Student: The target is a DinB family protein, with this sequence: MNVREYYTYLSAAREQLWNYLRALPAADLDRDLIESGDRFHSIKDLLLHTTDVEDHWVHFIARGENLQSDGRFKHDWVKPQAGQYELSWIIDYGRTVSQQTQAFLDSEPDLDRSIKLIQDDPASDTVTLDQLMWNVMTHEVRHTAQIALMVRQLGHTPPWSDYLRFARPQATASEGLDDPELEDSEEAETEQS

The starting minibinder is: MTKEEYEEIKRLGKEFKERMKDKGVKLVLQFNKNAVKVTLMEAGDDVSLGKPYESFFVDLDDPEKIEEVKEALEEFEEWVKENF

This is the structural model for those sequences.
Amino acid sequence: MNVREYYTYLSAAREQLWNYLRALPAADLDRDLIESGDRFHSIKDLLLHTTDVEDHWVHFIARGENLQSDGRFKHDWVKPQAGQYELSWIIDYGRTVSQQTQAFLDSEPDLDRSIKLIQDDPASDTVTLDQLMWNVMTHEVRHTAQIALMVRQLGHTPPWSDYLRFARPQATASEGLDDPELEDSEEAETEQS
Amino acid sequence: MTKEEYEEIKRLGKEFKERMKDKGVKLVLQFNKNAVKVTLMEAGDDVSLGKPYESFFVDLDDPEKIEEVKEALEEFEEWVKENF
Repeated sequence: MNVREYYTYLSAAREQLWNYLRALPAADLDRDLIESGDRFHSIKDLLLHTTDVEDHWVHFIARGENLQSDGRFKHDWVKPQAGQYELSWIIDYGRTVSQQTQAFLDSEPDLDRSIKLIQDDPASDTVTLDQLMWNVMTHEVRHTAQIALMVRQLGHTPPWSDYLRFARPQATASEGLDDPELEDSEEAETEQS
Repeated sequence: MTKEEYEEIKRLGKEFKERMKDKGVKLVLQFNKNAVKVTLMEAGDDVSLGKPYESFFVDLDDPEKIEEVKEALEEFEEWVKENF
């Protein structure tokens, strides 16, 4: 499975999650649910962090372009207390970064290109763009799992974002794919003989 | 950016690292063709995990690039003094 195909899934899944989170109480989004020894405590902290990581590695390191433009994460004193940002701002930032990543992947960059992680450190690793993209994408998957757990801890049901929900060939059903009951309905398979 | 400017940015970073070596923080400088990202983070943190206290981007085509790096480092130093 290639980077571009997986990013398309990831982008669709995060849009579903963002739209779902807009309907939750604002206080739930800011609630500290991860207290012990961690730097990210709330759903909004994880969302902002996830986008910041993609923006840094894809747009700053790989593309060389991601400087202080409107709609990007600005420098902040406390890492990362997303409570000072509205959810809509965090999502708009995420969309900006996602659109630029999609455009970059659509340009079919050389995925075998070598990238040094810290340019002025002789001991720093060199990776391929392919490896960098997988690091960014798998990082988001881990944090999305944390967000889903936090949503359940708050007494809500997170959206169903399994890979097969979005990446199935020709997901052309007129019914919504975000309905877990449709996914649980035995996949419309015929009875065994 | 000139070689002299690059070496000045690195020198400013080295001086900051020396002043802050016992404060539980570290400074990371990451360059691309167009910018340097100046990051303050916890001394034990892995850069690949991206958990900074604060980051600034400085455009290397900006004639004020050296002053912007100095201002970022001064802001970091003030923050460290207030929180440690």

Tutor: All structures and binding effects here are predictions, so experiments might show something different.

Student: What does p.Phe56Ile do to the binder?

Tutor: It is predicted to leave binding about the same, so the start remains the working design. Phe56, on strand 3, has no consistent target contact, and isoleucine only grazes the target's His75.

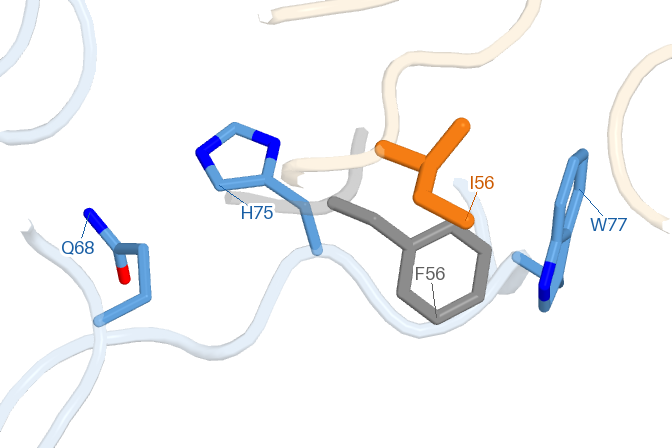
p.Phe56Ile near target Gln68, His75 and Trp77, with the old side chain gray, the new one orange and target residues blue. Dashes in these pictures mark polar contacts in a single prediction; some don't hold up in repeat predictions, and the text doesn't count them.

Student: What about p.Glu75Lys, in helix 2?

Tutor: Expected affinity hardly moves, and the mutant is set aside. Glu75 hydrogen-bonds to the target's Trp77 and rests against it. Lysine keeps only the packing, which suggests that bond contributes little.

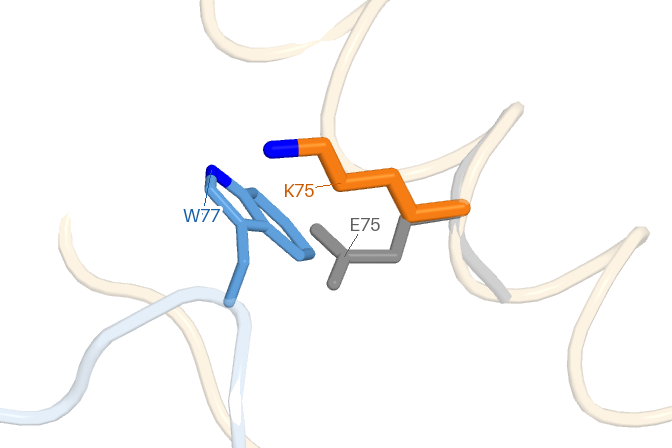
p.Glu75Lys beside target Trp77, with the old binder overlaid on the new pose.

Student: And p.Lys51Tyr, in a loop?

Tutor: It is expected neither to help nor to hurt, so lysine stays. Lys51 lies against target Arg39 and Phe40, while tyrosine meets Phe40, His49, His75 and Lys79. Binder Glu54 loses its hydrogen bond to the target's Asp76 backbone, perhaps offsetting the ring's broader contact.

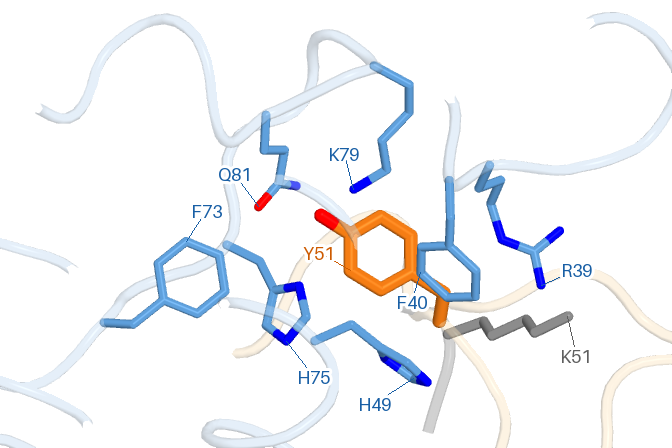
p.Lys51Tyr among target Arg39, Phe40, His49, His75 and Lys79.

Student: How does p.Asn32Arg + p.Tyr53Glu fare?

Tutor: The pair is predicted to weaken binding and is dropped. Asn32, on strand 1, hydrogen-bonds to the backbone of target Phe60 and Gly64, while Tyr53, on strand 3, skims target Asp76, Trp77 and Val78. The mutant cannot be placed reliably, so its contacts are unknown, and neither replacement can be blamed alone.

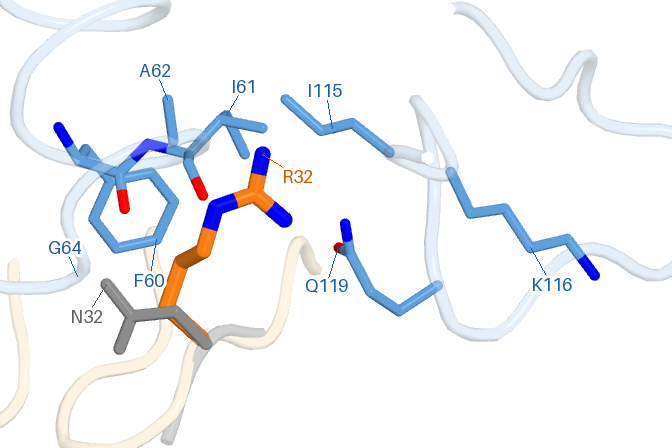
p.Asn32Arg overlaid on the earlier design's pose, near target Phe60, Gly64 and Gln119.

Student: What happens with p.Gln30Phe, on strand 1?

Tutor: It is predicted to strengthen binding greatly, and this mutant becomes the working design. Glutamine hydrogen-bonds to the target's His56 and Leu117 backbone and touches Ile61. Phenylalanine gives up those bonds to pack against His56, Trp57 and Ile61, a largely aromatic and nonpolar patch that plausibly suits a ring better. Elsewhere, binder Ala35 and Val47 gain contact with target Phe60 and Leu117 respectively, though hydrogen bonds to the target's Gly64 backbone disappear.

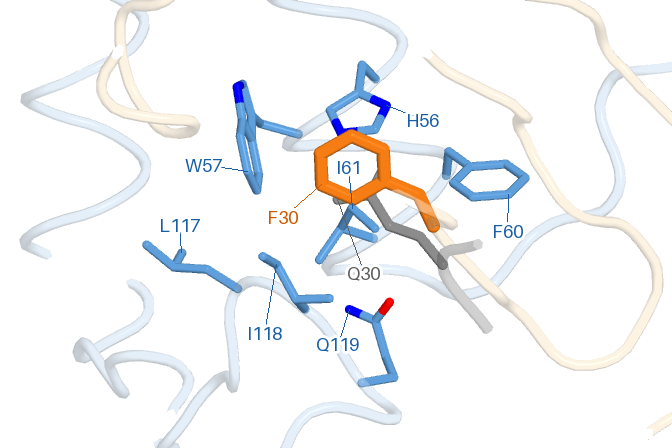
p.Gln30Phe with target His56, Trp57, Ile61 and Leu117.

Student: And next door, p.Leu29Gln?

Tutor: Predicted binding is much the same, so leucine stays. Either side chain only brushes the target's Ile118, so the interface probably depends little on it.

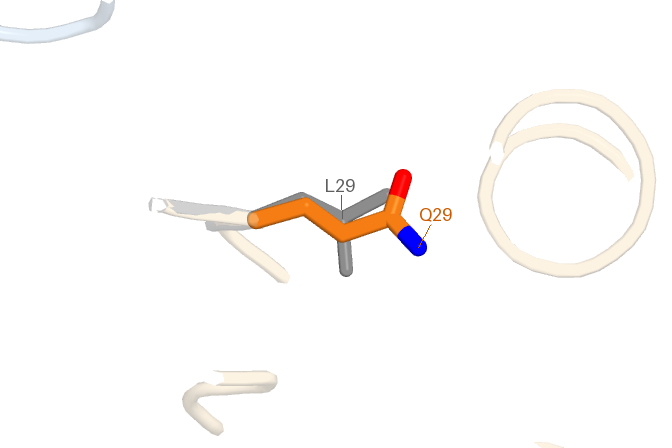
p.Leu29Gln, with no target residue close enough to draw.

Student: What does p.Phe30Met do?

Tutor: It is expected to reduce affinity sharply. Methionine touches target His56 and Ile118 but loses Trp57 and Ile61. The binder shifts, and the contacts its Ala35 and Val47 had gained vanish. A flexible nonpolar chain apparently cannot stand in for the flat ring, so Phe30 is kept.

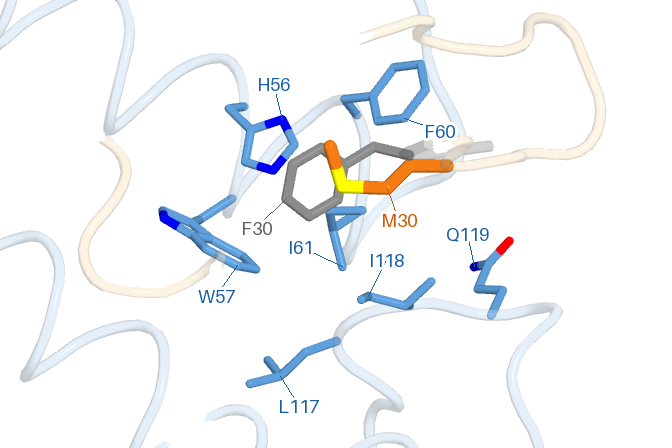
p.Phe30Met with target His56, Trp57, Ile61 and Ile118.

Student: And p.Phe30Ser?

Tutor: Weaker binding is predicted, and phenylalanine stays. Small, polar serine scarcely reaches the target's His56, Phe60, Ile61 and Gln119, probably leaving the patch underfilled. The pose moves, and binder Val28 and Phe31 lose their packing on target Ile118 and Asp120 respectively.

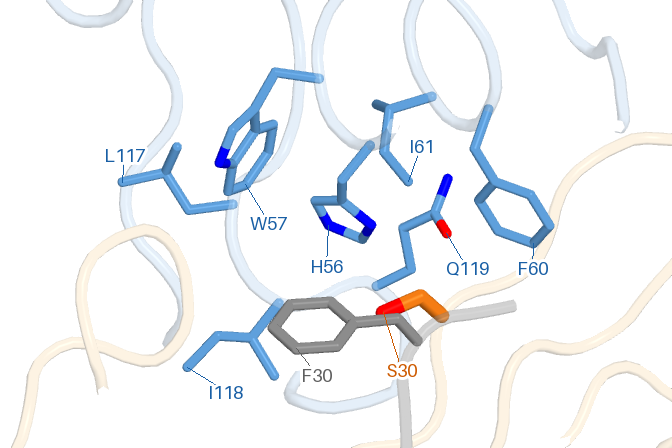
p.Phe30Ser with target His56, Phe60, Ile61 and Gln119.

Student: What about p.Pro52Val + p.Phe57Leu?

Tutor: Together they are expected to enhance affinity, and both enter the working design. In the loop, Pro52 has a backbone hydrogen bond to target Arg39, which valine only grazes. On strand 3, Phe57 lies against target Phe60 and Gln68, whereas leucine meets Phe60 and Asn66. The binder shifts and sheds some other contacts, so the contacts offer no clear explanation, and the credit cannot be divided.

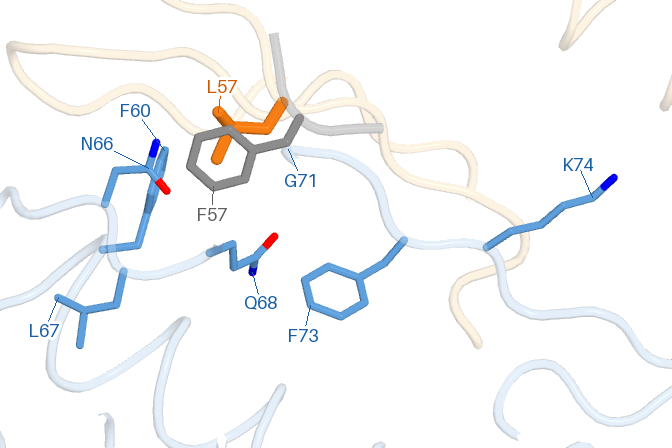
p.Phe57Leu near target Phe60, Asn66 and Gln68.

Student: How does p.Asn32Glu fare?

Tutor: It is expected to hurt badly and is not kept. In the working design, Asn32 hydrogen-bonds to the backbone of target Phe60 and Glu65 while packing against Phe60 and Gly64. Glutamate keeps the packing but bonds to target Gln119 instead. It is longer and lacks the amide's hydrogen-bond donor, which may explain why the backbone bonds go.

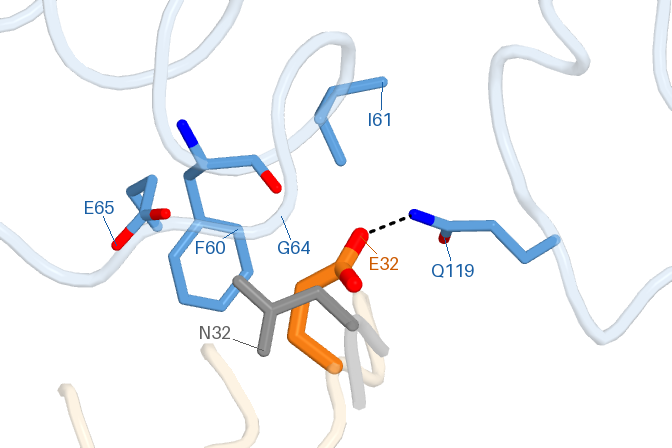
p.Asn32Glu with target Phe60, Gly64, Glu65 and Gln119.

Student: What happens with p.Phe30Ile?

Tutor: This replacement is predicted to weaken binding, so Phe30 remains. The ring now contacts target His56, Ile61 and Ile118, and isoleucine retains only His56. Its branched shape seems unable to span the patch.

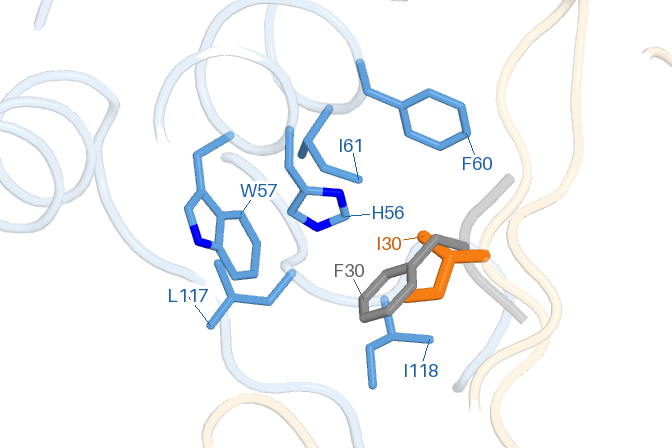
p.Phe30Ile with target His56, Ile61 and Ile118.

Student: And p.Asn32Thr?

Tutor: A large drop in affinity is expected, and asparagine stays. Threonine still sits against target Phe60 and Gly64 but loses the bonds to the target's backbone. Since it is neutral and shares this loss with glutamate, those bonds look like a better explanation than charge alone.

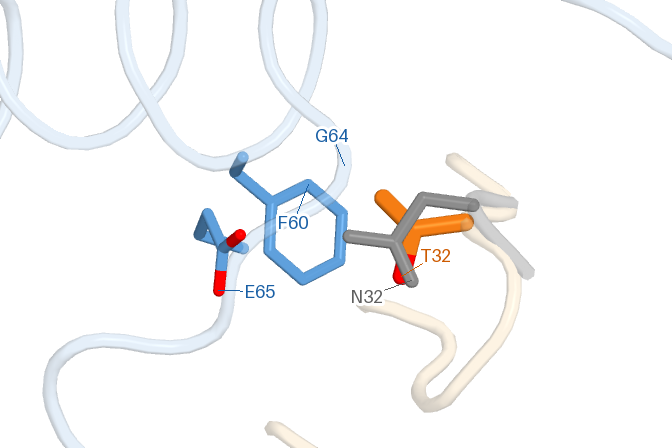
p.Asn32Thr beside target Phe60, Gly64 and Glu65.

Student: What does p.Leu57Gln do?

Tutor: It makes little predicted difference, so leucine is retained. Packing against target Phe60 and Asn66 gives way to a hydrogen bond with Asn66, apparently an even trade.

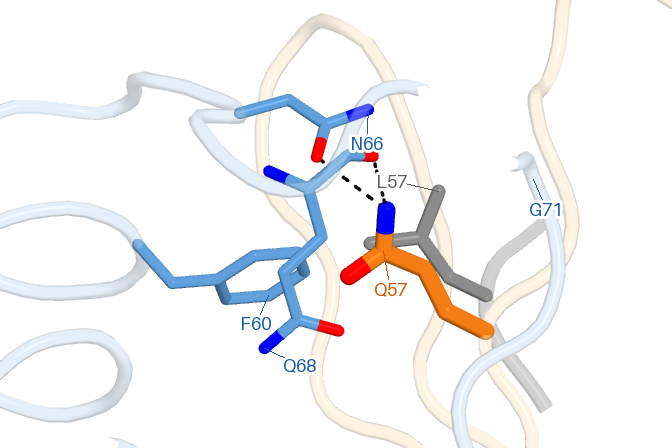
p.Leu57Gln near target Phe60 and Asn66.

Student: What about p.Ala35Leu + p.Lys37Gln, on strand 2?

Tutor: This mutant is predicted to weaken binding greatly and is discarded. Ala35 and Lys37 both rest on target Phe60, and Lys37 also hydrogen-bonds to target His56. No trustworthy pose emerges for the mutant. Leucine might crowd Phe60, or glutamine might miss His56, but their effects cannot be separated.

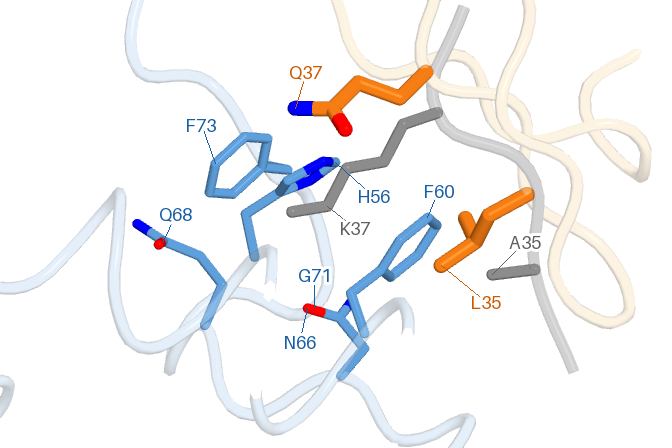
p.Ala35Leu + p.Lys37Gln near target His56 and Phe60.

Student: And p.Phe31Asn, on strand 1?

Tutor: It is expected to reduce affinity, so Phe31 stays. The ring leans on target Asp120, whereas asparagine makes a backbone hydrogen bond to target Gln119. Binder Phe30 gains contact with target Trp57, and binder Glu54 with target Trp77, but these seemingly fail to make up for the missing ring.

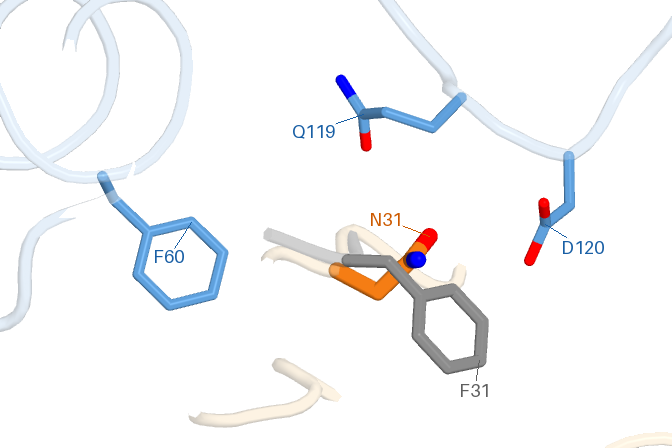
p.Phe31Asn with target Phe60, Gln119 and Asp120.

Student: How does p.Lys10Gly + p.Val28Met fare?

Tutor: Predicted binding stays roughly level, and neither is carried forward. Lys10, in helix 1, only skims target Asp120, and glycine has no lasting contact. On strand 1, methionine packs against target Ile118 as valine does. The pose shifts and the binder's Val47 and Leu49 gain packing, without evident net benefit.

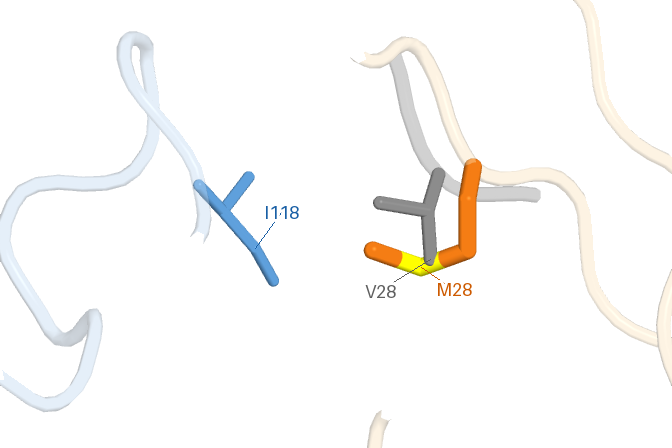
p.Val28Met beside target Ile118.

Student: What happens with p.Gly50Asp, in the loop?

Tutor: It is predicted to strengthen binding and joins the working design. Glycine has no steady partner on the target. Aspartate forms a salt bridge with target Arg142 and hydrogen-bonds to His49, His139 and His143, while its backbone bonds to Arg39. A carboxylate plausibly suits this cluster of positive charge and hydrogen-bond donors. The binder also shifts, bringing its Val47 against target Trp57 and Leu117 and its Leu49 against target Val53.

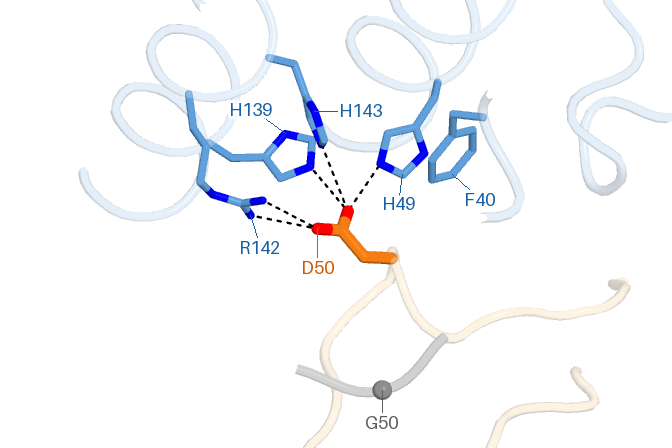
p.Gly50Asp among target His49, His139, Arg142 and His143, with the old binder overlaid on the new pose.

Student: Which design ranks highest overall?

Tutor: The one carrying p.Gln30Phe + p.Gly50Asp + p.Pro52Val + p.Phe57Leu. It is predicted to bind far better than the start, and its interface is modelled with confidence.

Its sequence is: MTKEEYEEIKRLGKEFKERMKDKGVKLVLFFNKNAVKVTLMEAGDDVSLDKVYESFLVDLDDPEKIEEVKEALEEFEEWVKENF

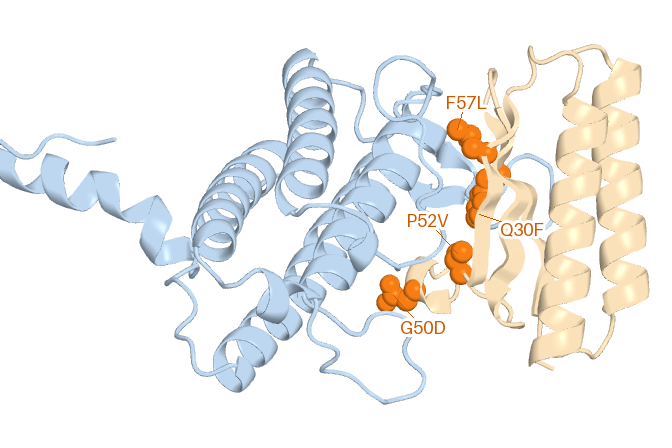
The whole final complex, with the target pale blue, the binder pale orange and side chains that differ from the start as orange spheres.

Student: So what does this target want from a binder?

Tutor: On strand 1, the predictions favor phenylalanine at position 30, covering the target patch around His56 and Ile61, and another at 31, against target Asp120. They favor asparagine at 32, bonding to the target's backbone, and aspartate at loop position 50, facing the target's Arg142 and nearby histidines.

Around these, the binder's nonpolar Val28, Val47 and Leu49 cover target Val53, Trp57, Leu117 and Ile118, while its Ala35, Lys37 and Leu57 gather on target Phe60. Binder Val52 and Leu57 are favored as a pair, though glutamine does about as well at 57.

The predictions argue against flexible, branched or small polar substitutes for the ring at 30, asparagine at 31, giving up the backbone bonds at 32, and combining leucine at 35 with glutamine at 37. Extra contacts alone, as with tyrosine at 51, need not raise predicted affinity.